Target, a YciI family protein from Solirubrobacterales (possibly one domain of it): MFVLSLTYIVDLEEVDRVRDDHLAWISTQYEAGRFIASGPKVPRTGGVILAKAMPRDELDEVIASDPFTREGIATYNVAQFTATTTADELAALQERV
Starting design, an antibody with heavy and light chains, each numbered sequentially: VH: QVQLVQSGAEVKKPGSSVKVSCKASGGSIRYYPISWVRQAPGQGLEWMGWIIISDGKTNYAQKFQGRVIITADESSNTAYMELNSLKSEDTAVYYCAKQGPLWTYEDDPTPIGAFDIWGQGTMVTVSS VL: DIVLTQTPLSLPVSLGDQASISCRSSQSVEQLGLGTSFHWYLQKPGQSPKLLIYKVSNRASGVPDRFSGSGSGTDFTLKISRVEAEDLGVYFCSQSRFSRWTTFGAGTKLELK

Computed backbone of the complex, before any changes:
Amino acid sequence: MFVLSLTYIVDLEEVDRVRDDHLAWISTQYEAGRFIASGPKVPRTGGVILAKAMPRDELDEVIASDPFTREGIATYNVAQFTATTTADELAALQERV
Amino acid sequence: QVQLVQSGAEVKKPGSSVKVSCKASGGSIRYYPISWVRQAPGQGLEWMGWIIISDGKTNYAQKFQGRVIITADESSNTAYMELNSLKSEDTAVYYCAKQGPLWTYEDDPTPIGAFDIWGQGTMVTVSS
Amino acid sequence: DIVLTQTPLSLPVSLGDQASISCRSSQSVEQLGLGTSFHWYLQKPGQSPKLLIYKVSNRASGVPDRFSGSGSGTDFTLKISRVEAEDLGVYFCSQSRFSRWTTFGAGTKLELK
Repeated sequence: MFVLSLTYIVDLEEVDRVRDDHLAWISTQYEAGRFIASGPKVPRTGGVILAKAMPRDELDEVIASDPFTREGIATYNVAQFTATTTADELAALQERV
Repeated sequence: QVQLVQSGAEVKKPGSSVKVSCKASGGSIRYYPISWVRQAPGQGLEWMGWIIISDGKTNYAQKFQGRVIITADESSNTAYMELNSLKSEDTAVYYCAKQGPLWTYEDDPTPIGAFDIWGQGTMVTVSS
Repeated sequence: DIVLTQTPLSLPVSLGDQASISCRSSQSVEQLGLGTSFHWYLQKPGQSPKLLIYKVSNRASGVPDRFSGSGSGTDFTLKISRVEAEDLGVYFCSQSRFSRWTTFGAGTKLELK
């Protein structure tokens, strides 16, 4: 699985200009079954996306298609981990070693 | 790995134009900014502008606004820089450079926002 | 526009010396919530520039750990702990707001005494 940590590199006015396009892109990724949860950071310096396991080449194309990436609004720091343990309600996300 | 290969050296007369190509191979540059940077003989580096190949969005340095046109052909994975109304002070090596992707993996860091891949350079000589 | 001032413009060294190159920006290059898009390049004679350090202190792939970058705000430094012959060339500092606008310092020539 992946933790995608987005960090804004422009003023929030520029972020807000692109935000609707970004949220539309987010919806397409949920519809494709790639994203589990996402939201803004506290304080609002970026966002976090929790994504299911996929090949890195696929994730690279997903990130590259984000309006925030295309417009130079945010950068992504990506941590990959194996979800060996989950809460009971998230057992379907559990990954075997 | 991505490689950038530029078109060959050119000799031009004052008042003419030059168009330099920058073809990428070994990977897609669809979403990355491609910048053009020049270097006059014995001088430093001067950024001219960039293009994002996928949508054709450009941004030009003020010094070159109105004289430079940066274009791209996504199907050939190639960027172009055209400089018009050439003067002798435009004699320089012209580089294309790819910026690193806007994402990095913790176990395989990338140089976000920096020029990580450079073309070999194209010498443009403007003489009468 | 942001102006980058490198000092010195020429730095004569002996092999094995420590070297230090400074770059000062006319305005802060720090960005809200991200840090600093400030980079160093090395251009060896007859070659294209190559990325050395990105985002102040991160070494590019294949760059030896004798190279280190530091700084914040308007003042940035590149250090070489032990100069080797392959380190000779011209060092450029650079700033960018993540591909939006780029400027370069004038360069520092690292050369043998």

Structures and changes in binding are all computed here, not measured, and whether any of these designs really binds is unknown.

## Step 1: heavy E106→R

What happens if the acidic heavy E106, in CDR-H3, becomes a basic arginine, E106→R? Predicted binding is far weaker, so the starting design stays as the baseline. In that baseline, E106 pairs backbone to backbone with the target's V78 through a hydrogen bond, and its side chain rests against the target's A79. The model cannot place R106 reliably, so its new contacts can't be read. An inference is that this spot tolerates neither the reversed charge nor the longer side chain, but the contacts alone don't settle it.

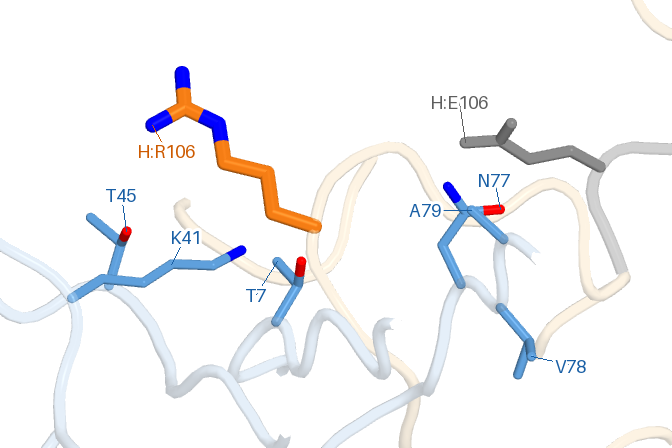
Heavy E106→R, with the variant laid onto the earlier design's pose: old side chain gray, new one orange, and the target's T7, K41, T45, N77, V78 and A79 blue. Only one of the repeated predictions is pictured each time, with dashes for its possible hydrogen bonds; a bond that most other predictions lack is treated as absent in the text.

## Step 2: heavy D107→E

Next door in CDR-H3, does it matter if heavy D107 grows by one carbon but keeps its negative charge, D107→E? Computed binding is about level, and the baseline is unchanged. D107 forms a salt bridge with the target's R56, and E107 forms one too. Neighboring heavy D108 also gains a salt bridge with R56, without any visible benefit. The likely reason for the tie is that both side chains offer R56 the negative charge it can pair with.

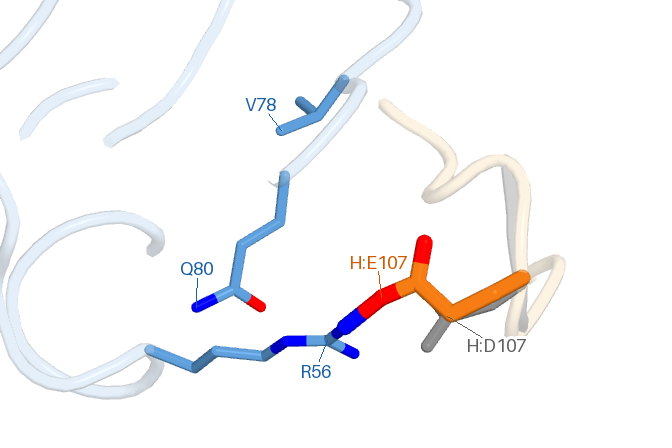
Heavy D107→E, shown with the target's R56, V78 and Q80.

## Step 3: heavy S54→F with light L34→M

Two edits now arrive together: in CDR-H2, the small, polar heavy S54 becomes a large aromatic, S54→F, and in CDR-L1 one hydrophobic side chain replaces another, light L34→M. Does the pair help? Predicted binding is stronger, and the design with both edits becomes the baseline. Heavy S54 makes only slight contact with the target's R70, whereas F54 lies firmly against it. Light L34 and its replacement M34 both sit against the target's I9. The clearer change is at heavy 54, where a broader side chain may cover more of the target, but this step can't divide the credit between the edits.

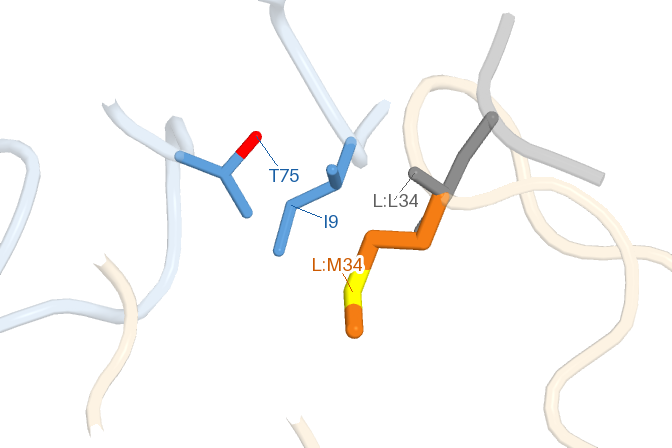
Light L34→M, with the old binder laid onto the new pose and the target's I9 and T75 drawn.

## Step 4: heavy K57→L

Can heavy K57, also in CDR-H2, give up its positive charge for a greasy side chain, K57→L? Computed binding goes down, so the baseline keeps its lysine. The side chain of K57 hydrogen-bonds to the backbone of the target's R70 and forms a salt bridge with the target's E71. L57 has neither, only a faint touch on R70. The plain inference is that leucine, uncharged and nonpolar, can't replace lysine's partnership with an acidic residue.

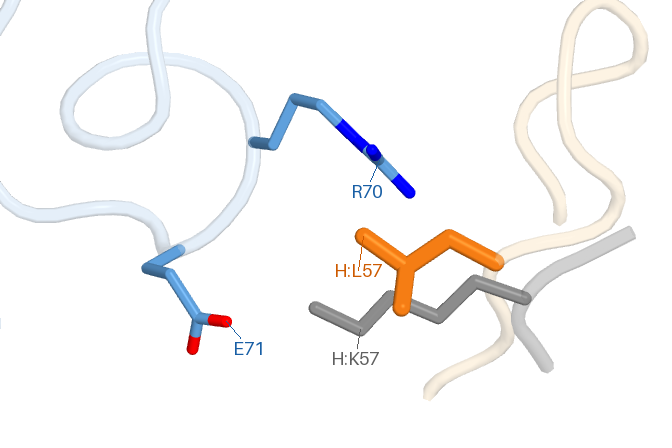
Heavy K57→L, shown with the target's R70 and E71.

## Step 5: heavy Y31→A

In CDR-H1, what if the large aromatic heavy Y31 is cut back to a methyl group, Y31→A? Predicted binding is stronger, and A31 joins the baseline. Y31 packs against the target's E61 and A64. A31 keeps the contact with E61 but loses the one with A64, while neighboring heavy Y32 gains a hydrogen bond to the target's D60. So a contact disappears and the prediction still improves. One inference is that this spot suits a small, nonpolar side chain better than a bulky one.

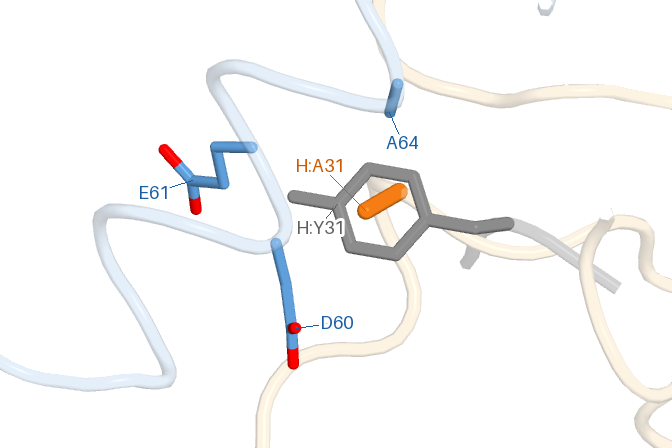
Heavy Y31→A, shown with the target's D60, E61 and A64.

## Step 6: heavy F54→S with heavy T58→A

Does CDR-H2 still need its phenylalanine? This step restores the original serine, heavy F54→S, and also trims a nearby threonine, heavy T58→A. Predicted binding is far weaker, and the baseline stands. F54 now packs against the target's A64 and S65. S54 gives that up for a hydrogen bond to R70. Position 58 has no steady contact with the target before or after. Elsewhere, heavy Y32 loses its hydrogen bond to D60, and heavy K57 loses its hydrogen bond to the backbone of R70. The contacts point to the lost aromatic surface, though T58→A is not tested alone.

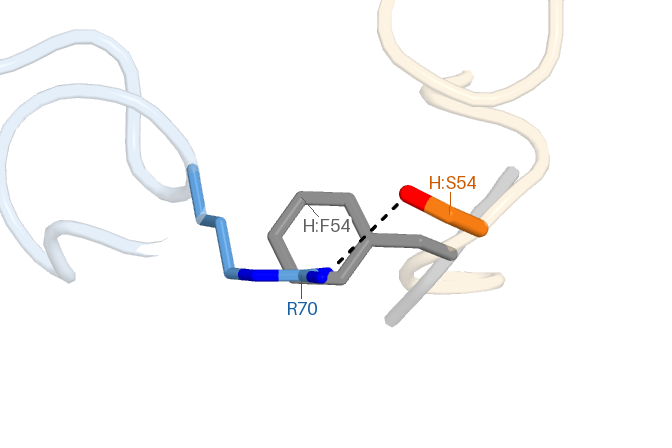
Heavy F54→S, with the old binder laid onto the new pose and the target's R70 drawn.

## Step 7: light S99→N

What does a slightly larger polar side chain do in CDR-L3, light S99→N? Computed binding is essentially unchanged, and the baseline keeps S99. Neither serine nor asparagine has a steady contact with the target. That fits the result: a modest change between polar residues, away from any firm contact, has little to disturb.

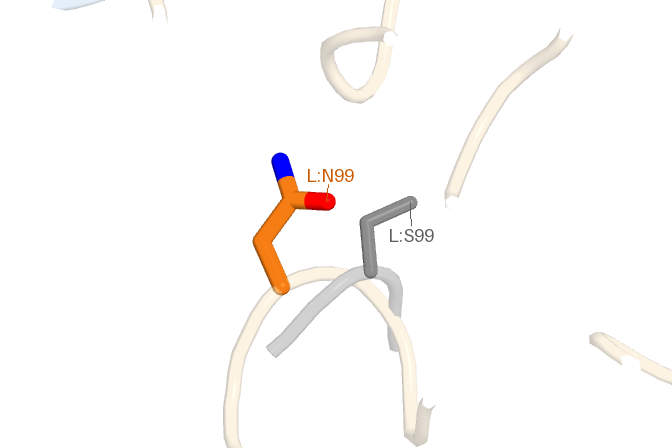
Light S99→N, with no target residue close enough to be drawn.

## Step 8: light R100→L

One residue along in CDR-L3, can a charged side chain be exchanged for a hydrophobic one, light R100→L? Predicted binding is stronger, and L100 enters the baseline. R100 only grazes the target's E71, and L100 has no steady contact at all, so the edited position doesn't explain the gain. The changes appear on the heavy chain: Y32 now packs against D60, K57 against R70, and E106 against N77, while K57 loses its hydrogen bond to the backbone of R70. Whether these shifts cause the improvement is unclear.

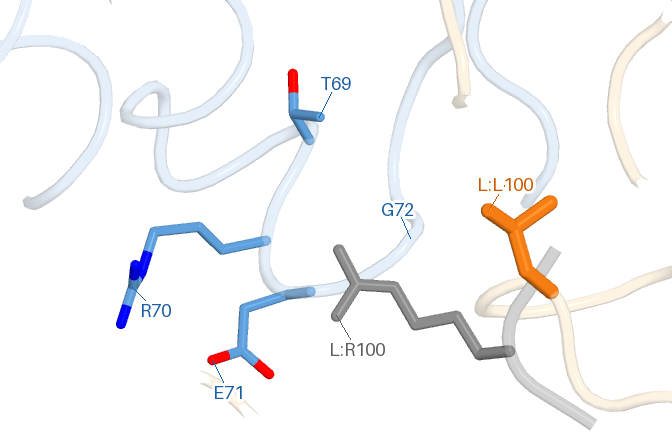
Light R100→L, shown with the target's T69, R70, E71 and G72.

## Step 9: heavy D55→Y with light S99→N

Now CDR-H2 trades an acid for an aromatic, heavy D55→Y, while light S99→N returns alongside it. How does the pair fare? Computed binding goes down, and neither edit is kept. D55 forms a salt bridge with the target's R70; Y55 packs against R70 instead. Light 99 still has no steady target contact. Heavy R30 gains packing on E61, but heavy F54 loses its contact with A64 and heavy K57 its contact with R70. Losing the negative charge that faces R70 is a reasonable suspect, but two edits are in play.

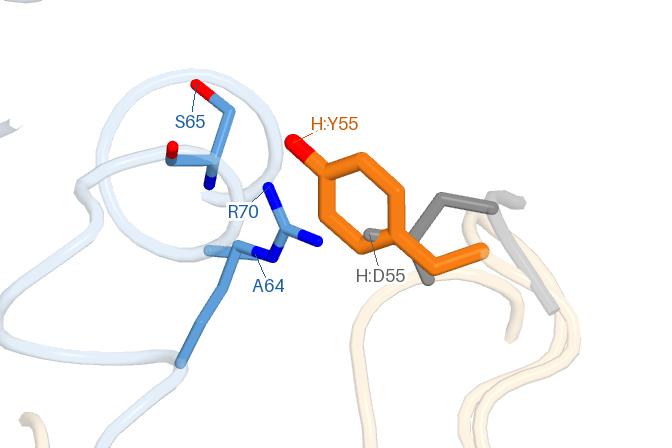
Heavy D55→Y, shown with the target's A64, S65 and R70.

## Step 10: heavy Y105→R with heavy D108→E

In CDR-H3, what if an aromatic becomes a positive charge, heavy Y105→R, while an acid lengthens, heavy D108→E? Predicted binding is far weaker, and the baseline is untouched. Y105 packs against the target's R56, L59 and V78 and hydrogen-bonds to D60. D108 has no steady target contact. Neither new side chain can be placed with confidence. Arginine lacks tyrosine's aromatic ring and brings a positive charge close to R56, which probably hurts, though the two edits are not separated.

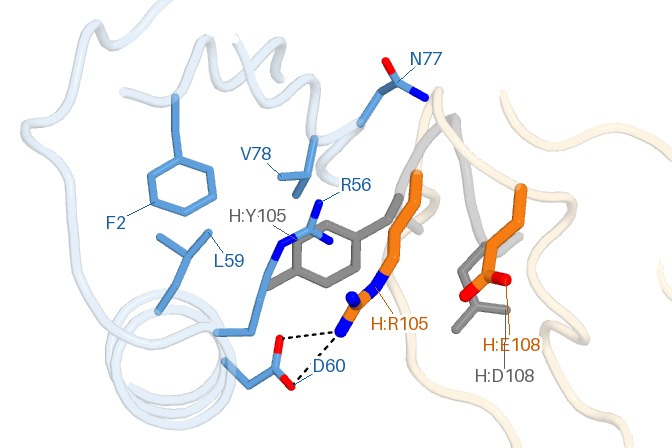
Heavy Y105→R and D108→E, shown with the target's F2, R56, L59, D60, N77 and V78.

## Step 11: heavy D55→Y

Is the tyrosine in CDR-H2 acceptable without the light-chain edit, heavy D55→Y alone? Predicted binding is again weaker, so D55 stays in the baseline. As before, the salt bridge with R70 gives way to packing against it. Heavy A31 also loses its contact with E61, Y32 its packing on D60, and K57 its packing on R70. This isolates the edit: D55→Y is enough to weaken the prediction, and the inference is that an aromatic ring doesn't make up for the missing charge.

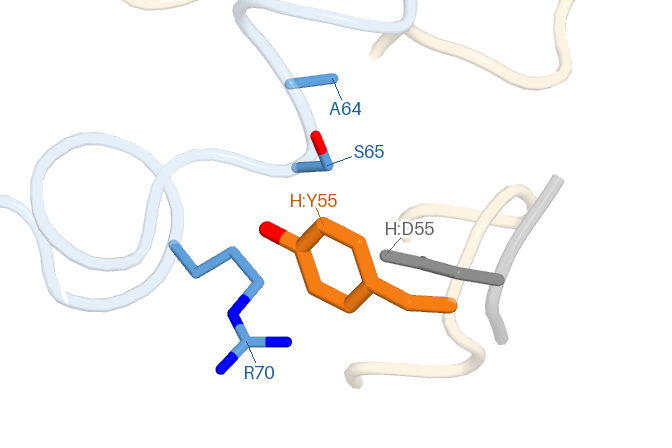
Heavy D55→Y alone, shown with the target's A64, S65 and R70.

## Step 12: heavy D55→S with heavy D108→I

Would a small polar residue do better at that position? Here heavy D55→S comes with a second edit, heavy D108→I, in CDR-H3. Computed binding goes down, and both acids remain in the baseline. S55 hydrogen-bonds to the backbone of R70 and packs against it, but has no charge for a salt bridge. I108 only brushes R56. The binder also shifts on the target: heavy F54 gains packing on R70, heavy K57 on E71 and light M34 on T7, while heavy A31 loses D60 and E61, and heavy Y32 loses its hydrogen bond to D60. The missing charge at 55 may contribute, but D108→I could too.

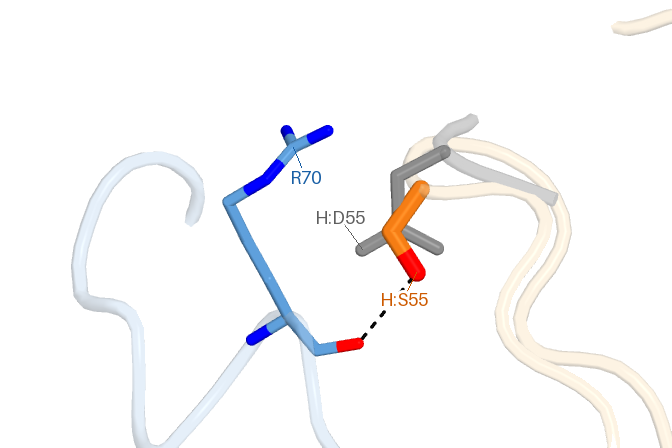
Heavy D55→S, with the old binder laid onto the new pose and the target's R70 drawn.

## Step 13: heavy A31→Y

Now that other positions have changed, can CDR-H1 take its original tyrosine back, heavy A31→Y? Predicted binding is far weaker, and the baseline keeps alanine. A31 packs against D60 and E61; Y31 packs against A64 instead. Heavy Y32 loses both its hydrogen bond to D60 and its packing there, and heavy K57 loses its packing on R70. The bulk of tyrosine probably disturbs how the neighboring loops settle.

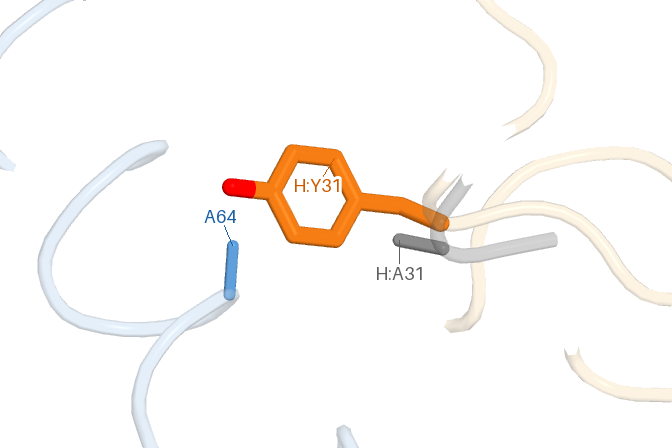
Heavy A31→Y, with the old binder laid onto the new pose and the target's A64 drawn.

## Step 14: heavy Y32→Q

How much rests on the neighboring aromatic in CDR-H1, if heavy Y32 becomes a polar, nonaromatic glutamine, Y32→Q? Computed binding barely moves, and Y32 stays in the baseline. Y32 hydrogen-bonds to D60 and packs against it, while Q32 has no steady target contact. Heavy E106 also loses its packing on N77. The inference is that these contacts add little to the prediction, however convincing they look.

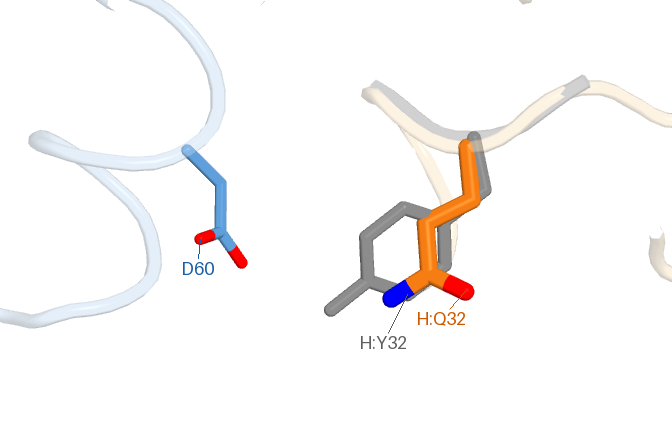
Heavy Y32→Q, shown with the target's D60.

## Step 15: heavy L102→F

Does a larger hydrophobic side chain improve CDR-H3, heavy L102→F? Predicted binding is weaker, and the baseline keeps leucine. L102 packs against the target's T69 and T75, and its backbone hydrogen-bonds to that of Y76. F102 makes only slight contact with all three. Heavy T104 gains packing on N77 as heavy E106 loses it. The bulky ring probably fits poorly where leucine sits well.

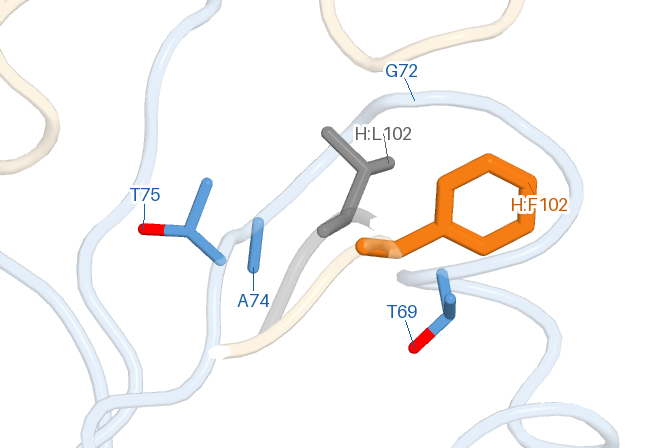
Heavy L102→F, shown with the target's T69, G72, A74 and T75.

## Step 16: heavy L102→M

What if the replacement is hydrophobic but has no ring, heavy L102→M? Computed binding is about the same, and L102 remains in the baseline. M102 keeps the packing on T69 and T75 and the backbone hydrogen bond with Y76, and it also reaches G72. Light M34 loses its packing on I9. Methionine is flexible and close to leucine in size, which likely explains why it is tolerated.

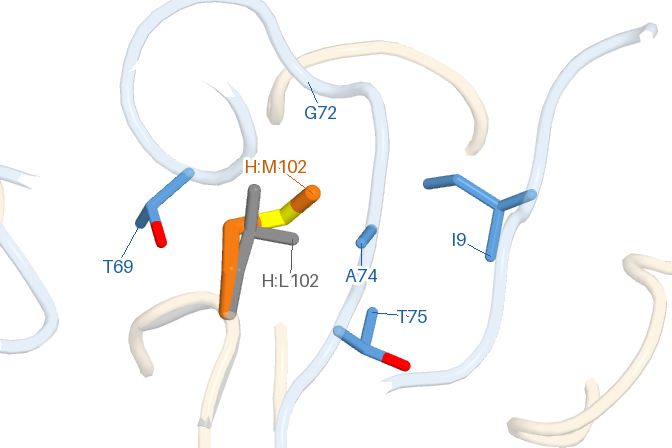
Heavy L102→M, shown with the target's I9, T69, G72, A74 and T75.

## Step 17: heavy A31→N

Can CDR-H1 accept a side chain that is fairly small but polar, heavy A31→N? Predicted binding is far weaker, and A31 stays. Where alanine packs against D60 and E61, asparagine only skims D60, E61 and A64. Heavy Y32 loses its packing on D60, and heavy E106 its packing on N77. Since asparagine is much smaller than tyrosine, bulk is probably not the whole story; its polarity may also be unwelcome here.

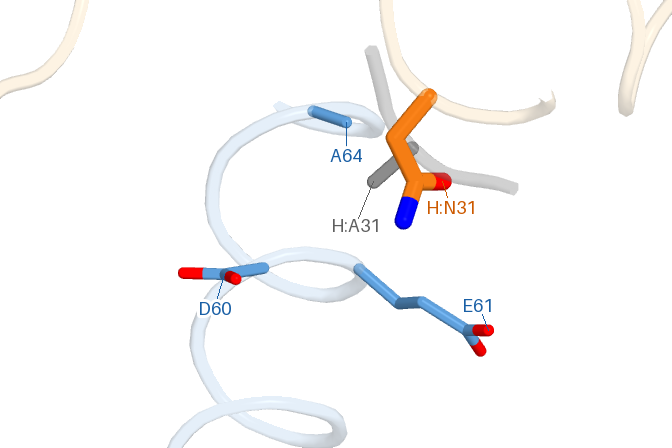
Heavy A31→N, shown with the target's D60, E61 and A64.

## The best design

The overall best is the baseline set in step 8, with heavy S54→F, Y31→A and light L34→M, R100→L. Its predicted binding is far stronger than the starting design's.

Best design, heavy and light chains: VH: QVQLVQSGAEVKKPGSSVKVSCKASGGSIRAYPISWVRQAPGQGLEWMGWIIIFDGKTNYAQKFQGRVIITADESSNTAYMELNSLKSEDTAVYYCAKQGPLWTYEDDPTPIGAFDIWGQGTMVTVSS VL: DIVLTQTPLSLPVSLGDQASISCRSSQSVEQLGMGTSFHWYLQKPGQSPKLLIYKVSNRASGVPDRFSGSGSGTDFTLKISRVEAEDLGVYFCSQSRFSLWTTFGAGTKLELK

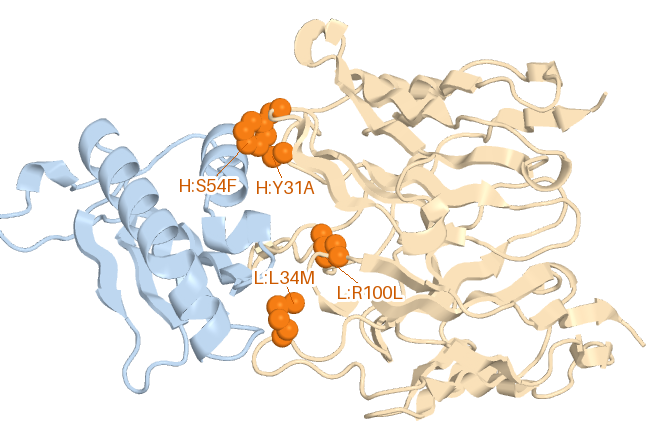
The whole final complex, with the target pale blue, the binder pale orange, and the side chains that differ from the start as orange spheres.

## What this target wants from a binder

The predictions favor a heavy-chain interface built around CDR-H3. Its backbone pairs with the target's Y76 and V78, while its side chains meet R56, L59, D60, T69 and T75. Position 102 favors a flexible hydrophobic side chain: leucine and methionine are level, phenylalanine is worse. Position 107 favors an acid to pair with R56, and either length serves. Glutamate is strongly preferred to arginine at 106. Tyrosine looks valuable at 105, though its replacement was tested only alongside another edit.

In CDR-H2, the predictions favor matching charges to the target: an acid at 55 facing R70, and lysine rather than leucine at 57, near R70 and E71. An aromatic at 54 appears to help, but both tests there involved a second edit. In CDR-H1, position 31 favors alanine; tyrosine and asparagine both score as worse. Position 32 tolerates glutamine despite the contacts it loses.

The light chain offers fewer clear lessons. Leucine is favored over arginine at 100 for reasons the contacts don't show, 99 tolerates serine or asparagine, and the value of methionine at 34 is unresolved.

What to avoid, on these predictions, is a positive charge at heavy 105 or 106, loss of the acid at heavy 55, and bulk or polarity at heavy 31. A new contact is not proof of a better design: some edits gain contacts and still lose predicted binding.